The target is a DUF1801 domain-containing protein from Brucella.

Target sequence: MSSIKVDALLEGVREFHNEQFDTVQRLREMVLASGDPVREHVKFGGILFSARADFCGIFSFKDHLNLEFSHGATFLDPYGLLRGAGSLRRHIRLQQFSDIESKHVSYYIRIARQIADH

Starting binder sequence: MPTEEEKARVKDAFYTLRSHLARILRTIREDGEAPDDEELREFKEGAVDFERATGVSGIRLVKIYLDQGEAAARAVAAEAGAPFPSFDDLD

Folding the sequences together gives this model.
């Protein structure tokens, strides 16, 4: 199911940022489940997800993950959690597994997928 | 003689520096935009941590990579005793 490059990236997360591994896997599952089809690939050291084009990505850093949205500047952001200053790209910072629920990740993935369809 | 712990710290420092560089390169190359203050600050912090762990300037190593490519950067790091994994997935 996952590519060799995705598997290698995940092994890197497990080796260097083990505390992030379960969070990365759960985010990955949520994005892959957001629509049909969603494809994944490795680029820029993270996992990028595409429908017609890349719309979402997961990037691991020393003490957090960024869940990134290619068109995040266009989202309704009722929780005020989007970071970034670029014209379109935004991200949410995740520091632990429980942030998936407390930072409303399912909402942001849902709106990202809706926008990516158009 | 580097211990296994020292080797692990070097690999972690390199992985961290690579992650921050990849973020900046994506902003520049894919978005056509300058990195924002958060991206620059985090990159600079990672480069300082890299130098602390390895004795090699992270900023200078990245500049050599961008100017001359991975082989030149790897050679400089190896001469300073800081072997590192590839930058292959930055594209």
């Amino acid at each position: 199911m996952s590519s060799i490059k995705v598997d290698a990236l995940l092994e890197g997360v497990r080796e260097f940022h083990n505390e992030q591994f379960d969070t990365v896997q759960r985010l990955r599952e949520m994005v892959l489940a957001s629509g049909d089809p969603v494809r994944e690939h490795v680029k820029f050291g993270g996992i990028l997800f595409s429908a017609r084009a890349d719309f979402c990505g997961i990037f691991s850093f020393k003490d957090h993950l960024n869940l990134e949205f290619s068109h995040g500047a266009t989202f309704l952001d009722p929780y005020g959690l989007l970071r970034g200053a670029g014209s379109l790209r935004r991200h949410i910072r995740l520091q632990q597994f429980s942030d998936i629920e407390s930072k409303h990740v399912s909402y942001y993935i849902r709106i990202a997928r809706q926008i990516a369809d158009h | 003689m580097p211990t296994e712990e020292e080797k692990a710290r070097v690999k972690d420092a390199f992985y961290t520096l690579r992650s921050h560089l990849a973020r900046i390169l994506r902003t520049i190359r894919e978005d056509g935009e300058a990195p924002d203050d958060e991206e620059l600050r985090e990159f600079k912090e990672g480069a300082v941590d890299f130098e602390r762990a390895t004795g090699v300037s992270g900023i200078r190593l990245v500049k050599i990579y961008l100017d001359q490519g991975e082989a030149a950067a790897r050679a400089v790091a190896a001469e300073a005793g800081a072997p590192f994994p590839s930058f292959d997935d930055l594209d």

All structures and outcomes described here are computed predictions, and none has been measured in an experiment.

## Candidate 1: D89N

D89N scores about level with the starting design, which remains the reference, meaning the best design so far. This binder loop residue forms backbone-to-backbone hydrogen bonds with target F44 and G45. Asparagine keeps them, suggesting that the negative charge is dispensable.

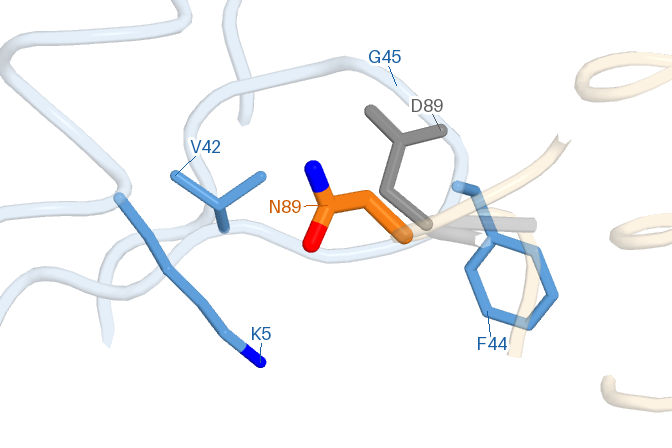
D89N beside target K5, V42, F44 and G45, with the old side chain in gray, the new one in orange and target residues in blue. Each close-up shows one of several predicted models, with close polar atoms joined by dashes; the text follows the consensus of the predictions, so the two can differ.

## Candidate 2: D89A

D89A is predicted to be tolerated, and the reference is unchanged. Alanine loses the backbone hydrogen bonds and only grazes target F44, so those bonds appear to contribute little.

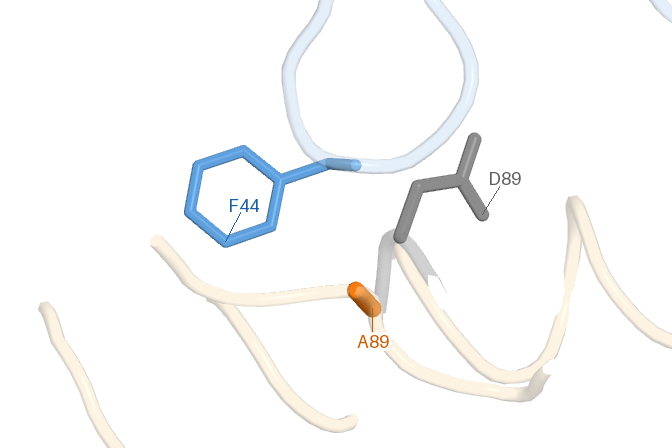
D89A near target F44, with the old binder overlaid on the new pose.

## Candidate 3: S19A

S19A is predicted to stabilize the complex and becomes the reference. In the binder's first helix, serine hydrogen-bonds to the backbone of target S60 and rests against F61. Alanine keeps only the F61 contact, and binder D89 also loses its bond to target G45. A small nonpolar, helix-favoring residue probably suits this aromatic neighbor better than a hydroxyl does.

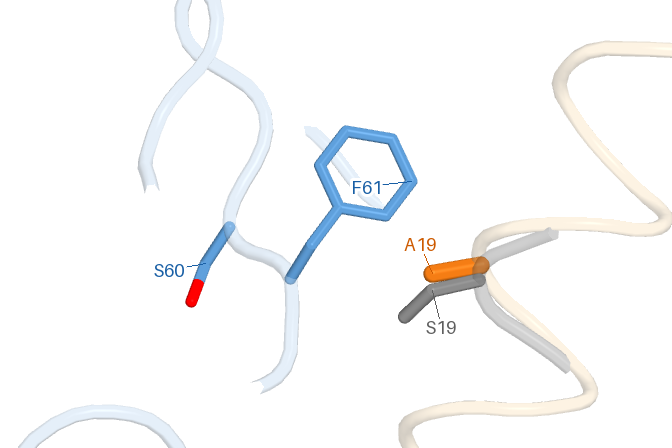
S19A with target S60 and F61.

## Candidate 4: R26M

R26M makes no clear difference to the prediction and is not kept. In the first helix, arginine lies against target F44, F59 and R89 and forms a salt bridge with E68. Methionine preserves the packing, giving up both the bridge and the like-charge encounter with target R89. These effects may cancel, although contacts also shift elsewhere.

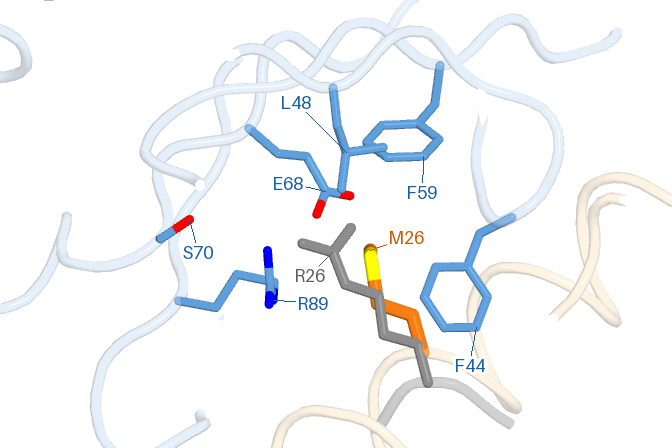
R26M among target F44, L48, F59, E68, S70 and R89.

## Candidate 5: E42S

E42S scores far below the reference and is dropped. Glutamate reaches from the binder's second helix to form a salt bridge with target R93, whereas the short, neutral serine makes no lasting contact. Binder E38 picks up a bridge to R93, but apparently cannot compensate.

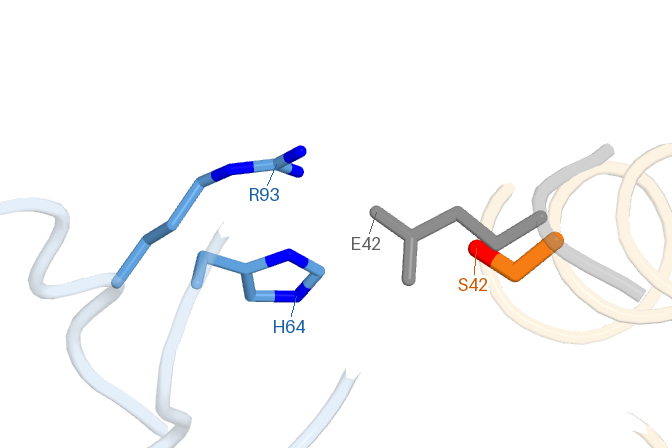
E42S with target H64 and R93.

## Candidate 6: E42R

E42R is predicted to impair binding severely, so the reference stands. No reliable binding arrangement emerges. The replacement puts a positive charge where glutamate paired with target R93, plausibly turning attraction into repulsion.

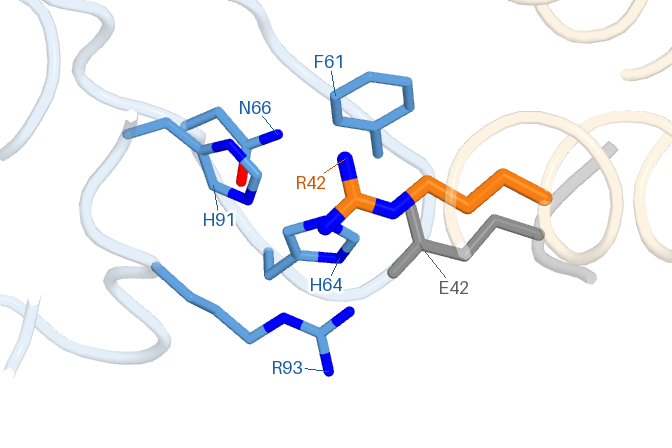
E42R near target F61, H64, N66, H91 and R93.

## Candidate 7: R23E

R23E comes out behind in the prediction and is set aside. Arginine in the first helix leans on target F61, while glutamate only brushes F61, N66 and R89. Binder E38 also trades its hydrogen bond to target H91 for a bridge to R93. A long, positive side chain likely fits the aromatic ring better than a shorter acid.

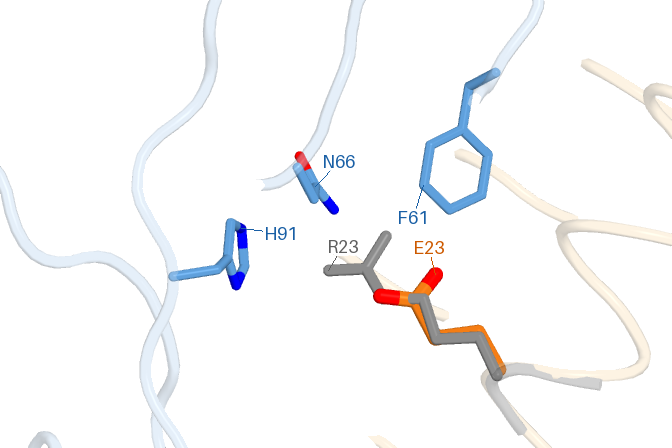
R23E with target F61, N66 and H91.

## Candidate 8: D91N

D91N scores much the same as the reference and is not adopted. Neither aspartate nor asparagine at the binder's C-terminus holds a steady contact with the target, consistent with the charge mattering little.

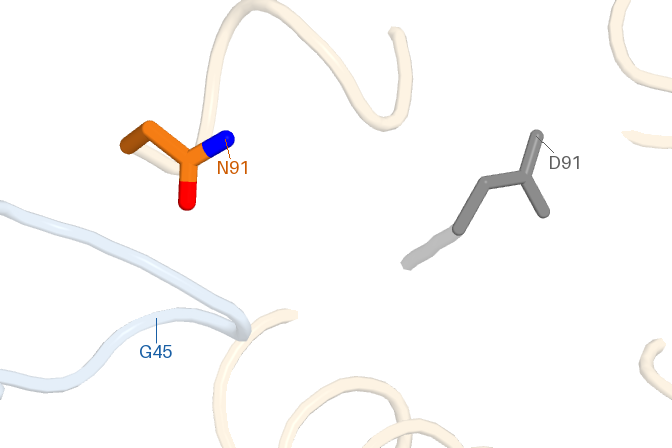
D91N near target G45, with the old binder overlaid on the new pose.

## Candidate 9: D12A

D12A is predicted to improve binding and joins S19A in the reference. Both residues touch target F16 from the first helix, but alanine does so without pressing a charge against a nonpolar ring. Binder Y15 also gains contact with target G12, suggesting a closer fit.

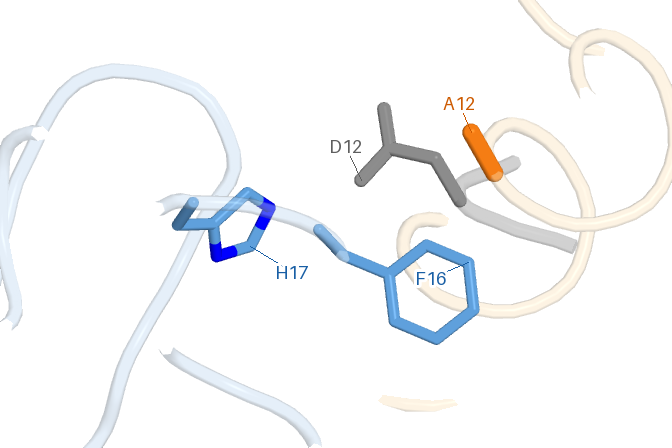
D12A with target F16 and H17.

## Candidate 10: E33A + E42Q

E33A + E42Q is predicted to be very damaging and is discarded. In the reference, binder loop residue E33 hydrogen-bonds to the side chain and backbone of target S87, while binder E42 engages target H64 and R93. The candidate has no dependable pose. Losing the charge at 42 fits the earlier results, but neither replacement is tested alone.

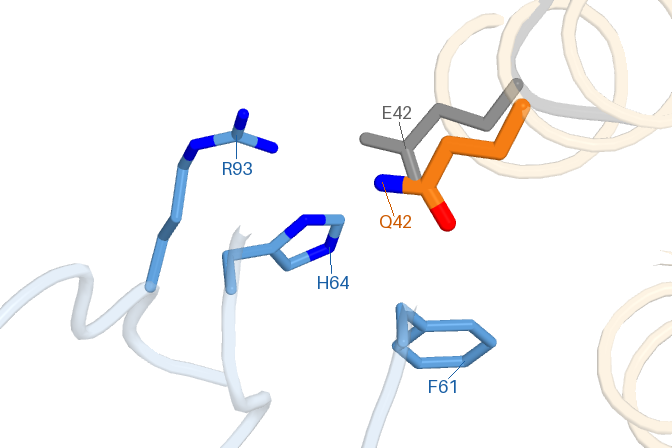
E42Q with target F61, H64 and R93, the candidate overlaid on the earlier design's pose.

## Candidate 11: K11R

K11R is neutral in the prediction, and lysine stays. Either residue in the first helix forms a salt bridge with target E15 and lies against F16, as expected of long, positive side chains.

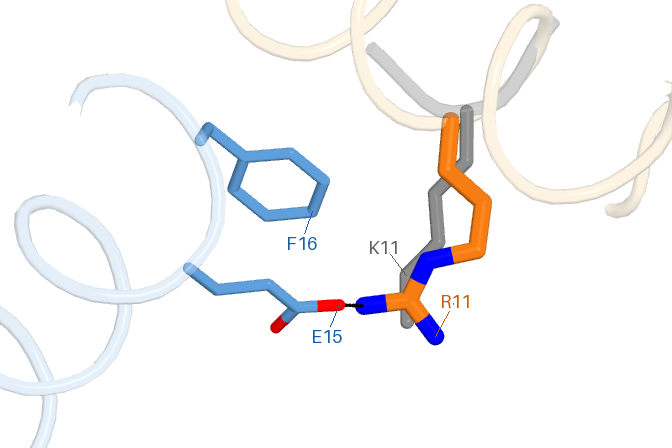
K11R with target E15 and F16.

## Candidate 12: D89L

D89L is predicted to be tolerated but does not displace the reference. Leucine retains the backbone hydrogen bond to target G45 and loses the one to F44. A larger nonpolar side chain brings no evident gain in this loop.

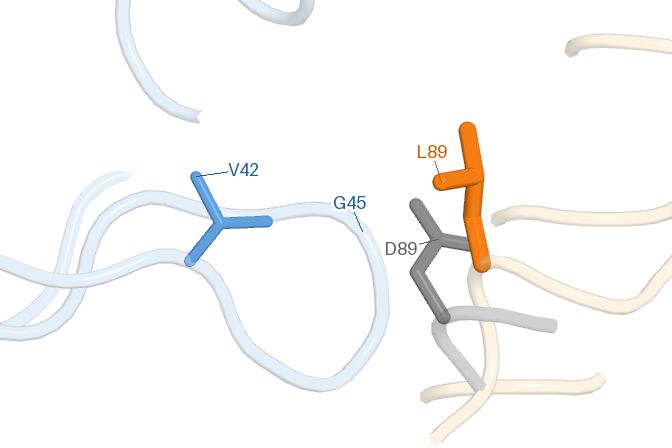
D89L with target V42 and G45.

## Candidate 13: K11I + R26E

K11I + R26E is predicted to destabilize the complex greatly and is not carried forward. The model cannot place this binder with confidence. Isoleucine cannot reproduce binder K11's salt bridge to target E15, and glutamate at 26 would face R26's former partner, target E68, with a like charge. Either replacement, or both, could be responsible.

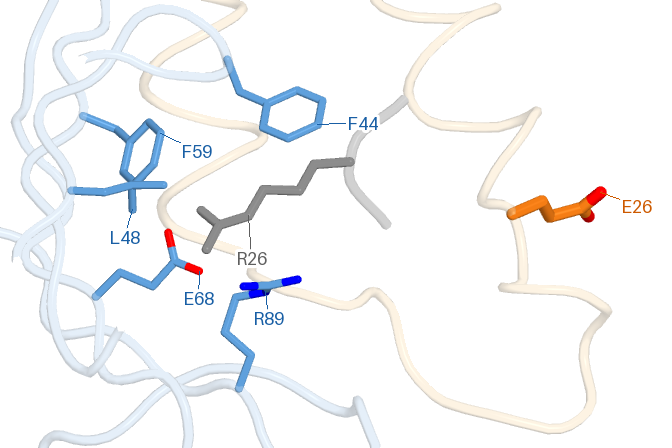
R26E with target F44, L48, F59, E68 and R89, the candidate overlaid on the earlier design's pose.

## Candidate 14: Y15W + T16D

Y15W + T16D comes out ahead in the prediction, and both replacements enter the reference. In the first helix, tyrosine touches target G12, F16 and H17; the broader tryptophan covers L9, G12, V13 and F16, a largely nonpolar patch. Next door, threonine only skims target H17 and K62, whereas aspartate hydrogen-bonds to H17 and rests against the positive K62. Binder E38 also gains packing with target R83. Both replacements look chemically suitable, but their contributions cannot be separated.

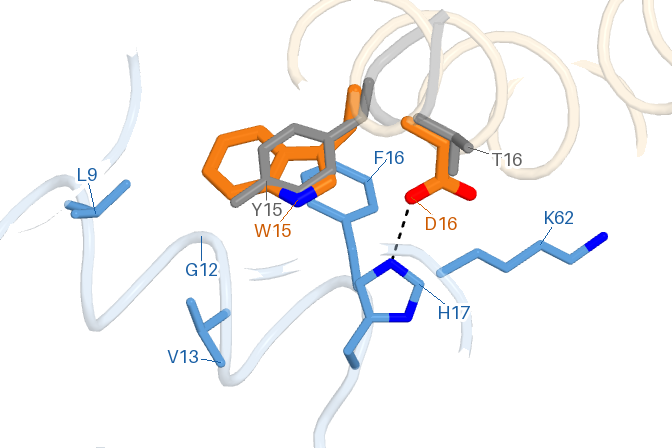
Y15W + T16D with target L9, G12, V13, F16, H17 and K62.

## Candidate 15: E42S

E42S, now made in the updated reference, scores below it and is dropped. The salt bridge to target R93 disappears again, and binder E38 loses its packing with target R83 and its hydrogen bond to H91. The penalty is smaller than before, perhaps because the revised first helix offers more support.

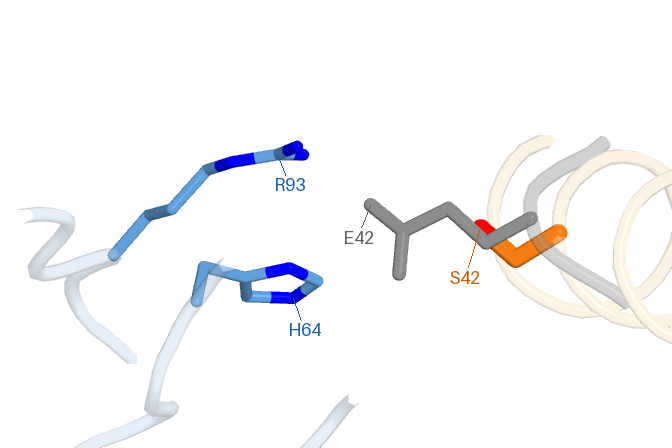
E42S with target H64 and R93.

## Candidate 16: D89S

D89S leaves predicted binding essentially unchanged, so aspartate remains. Serine loses a contact with target V42 but keeps the hydrogen bonds to F44 and G45, which involve only backbone atoms.

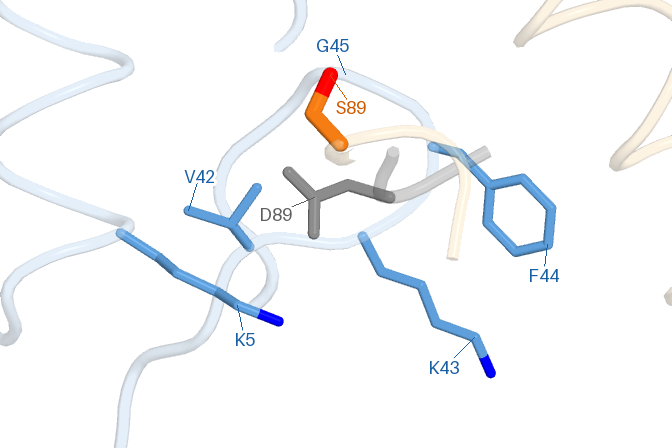
D89S with target K5, V42, K43, F44 and G45.

## Candidate 17: D31E

D31E scores on a par with the reference and is not retained. Aspartate at the end of the first helix forms a salt bridge with target R89, which the longer glutamate scarcely contacts. Binder T27 gains a hydrogen bond to that arginine, possibly offsetting the loss.

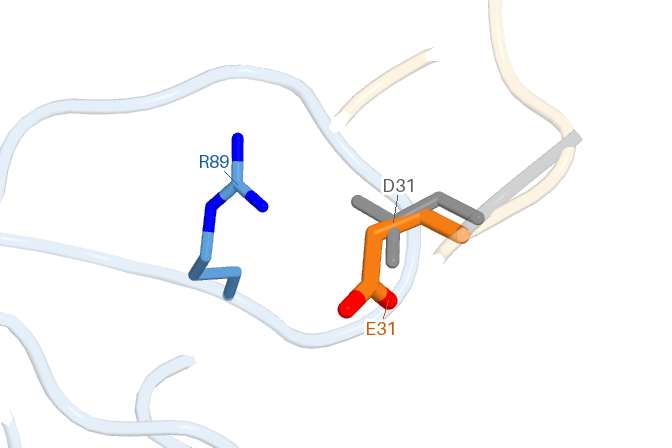
D31E with target R89.

## The final design

The best design is candidate 14, carrying D12A + Y15W + T16D + S19A. It scores far above the starting design, and its interface is predicted with confidence.

Final binder sequence: MPTEEEKARVKAAFWDLRAHLARILRTIREDGEAPDDEELREFKEGAVDFERATGVSGIRLVKIYLDQGEAAARAVAAEAGAPFPSFDDLD

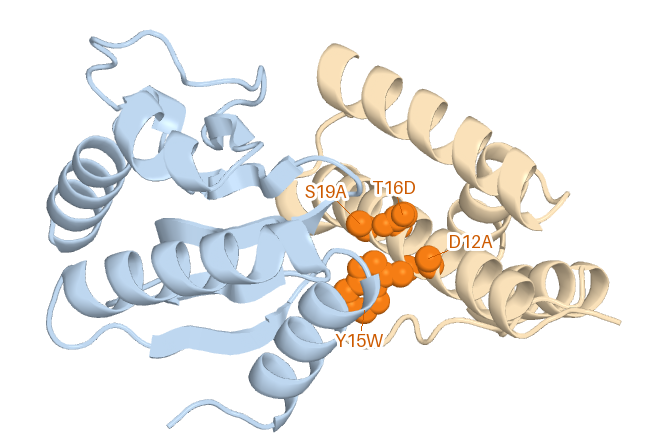
The final complex, with the target in pale blue, the binder in pale orange and side chains that differ from the start as orange spheres.

## What this target wants

The predictions favor nonpolar side chains where the binder's first helix meets the target's aromatic rings: alanine at 12 against F16, and alanine at 19 against F61. They also favor W15 over target L9, V13 and F16 together with D16 beside target H17 and K62, though only as a pair.

Long side chains appear to suit other positions on that helix. Lysine or arginine at 11 pairs with target E15, arginine at 23 lies on F61, and arginine or methionine at 26 covers F44.

The clearest predicted preference is for glutamate at binder position 42, opposite target R93. Binder E30, E33 and E38 add polar contacts to target K43, S87 and R83, respectively, although none is varied alone. Binder positions 89 and 91 accept every replacement tried, and 31 accepts either acid.

The predictions argue against serine or arginine at 42, glutamate at 23, and the combinations E33A + E42Q and K11I + R26E. Overall, they favor small nonpolar or long positive side chains against the target's rings, with the acid facing its R93 preserved.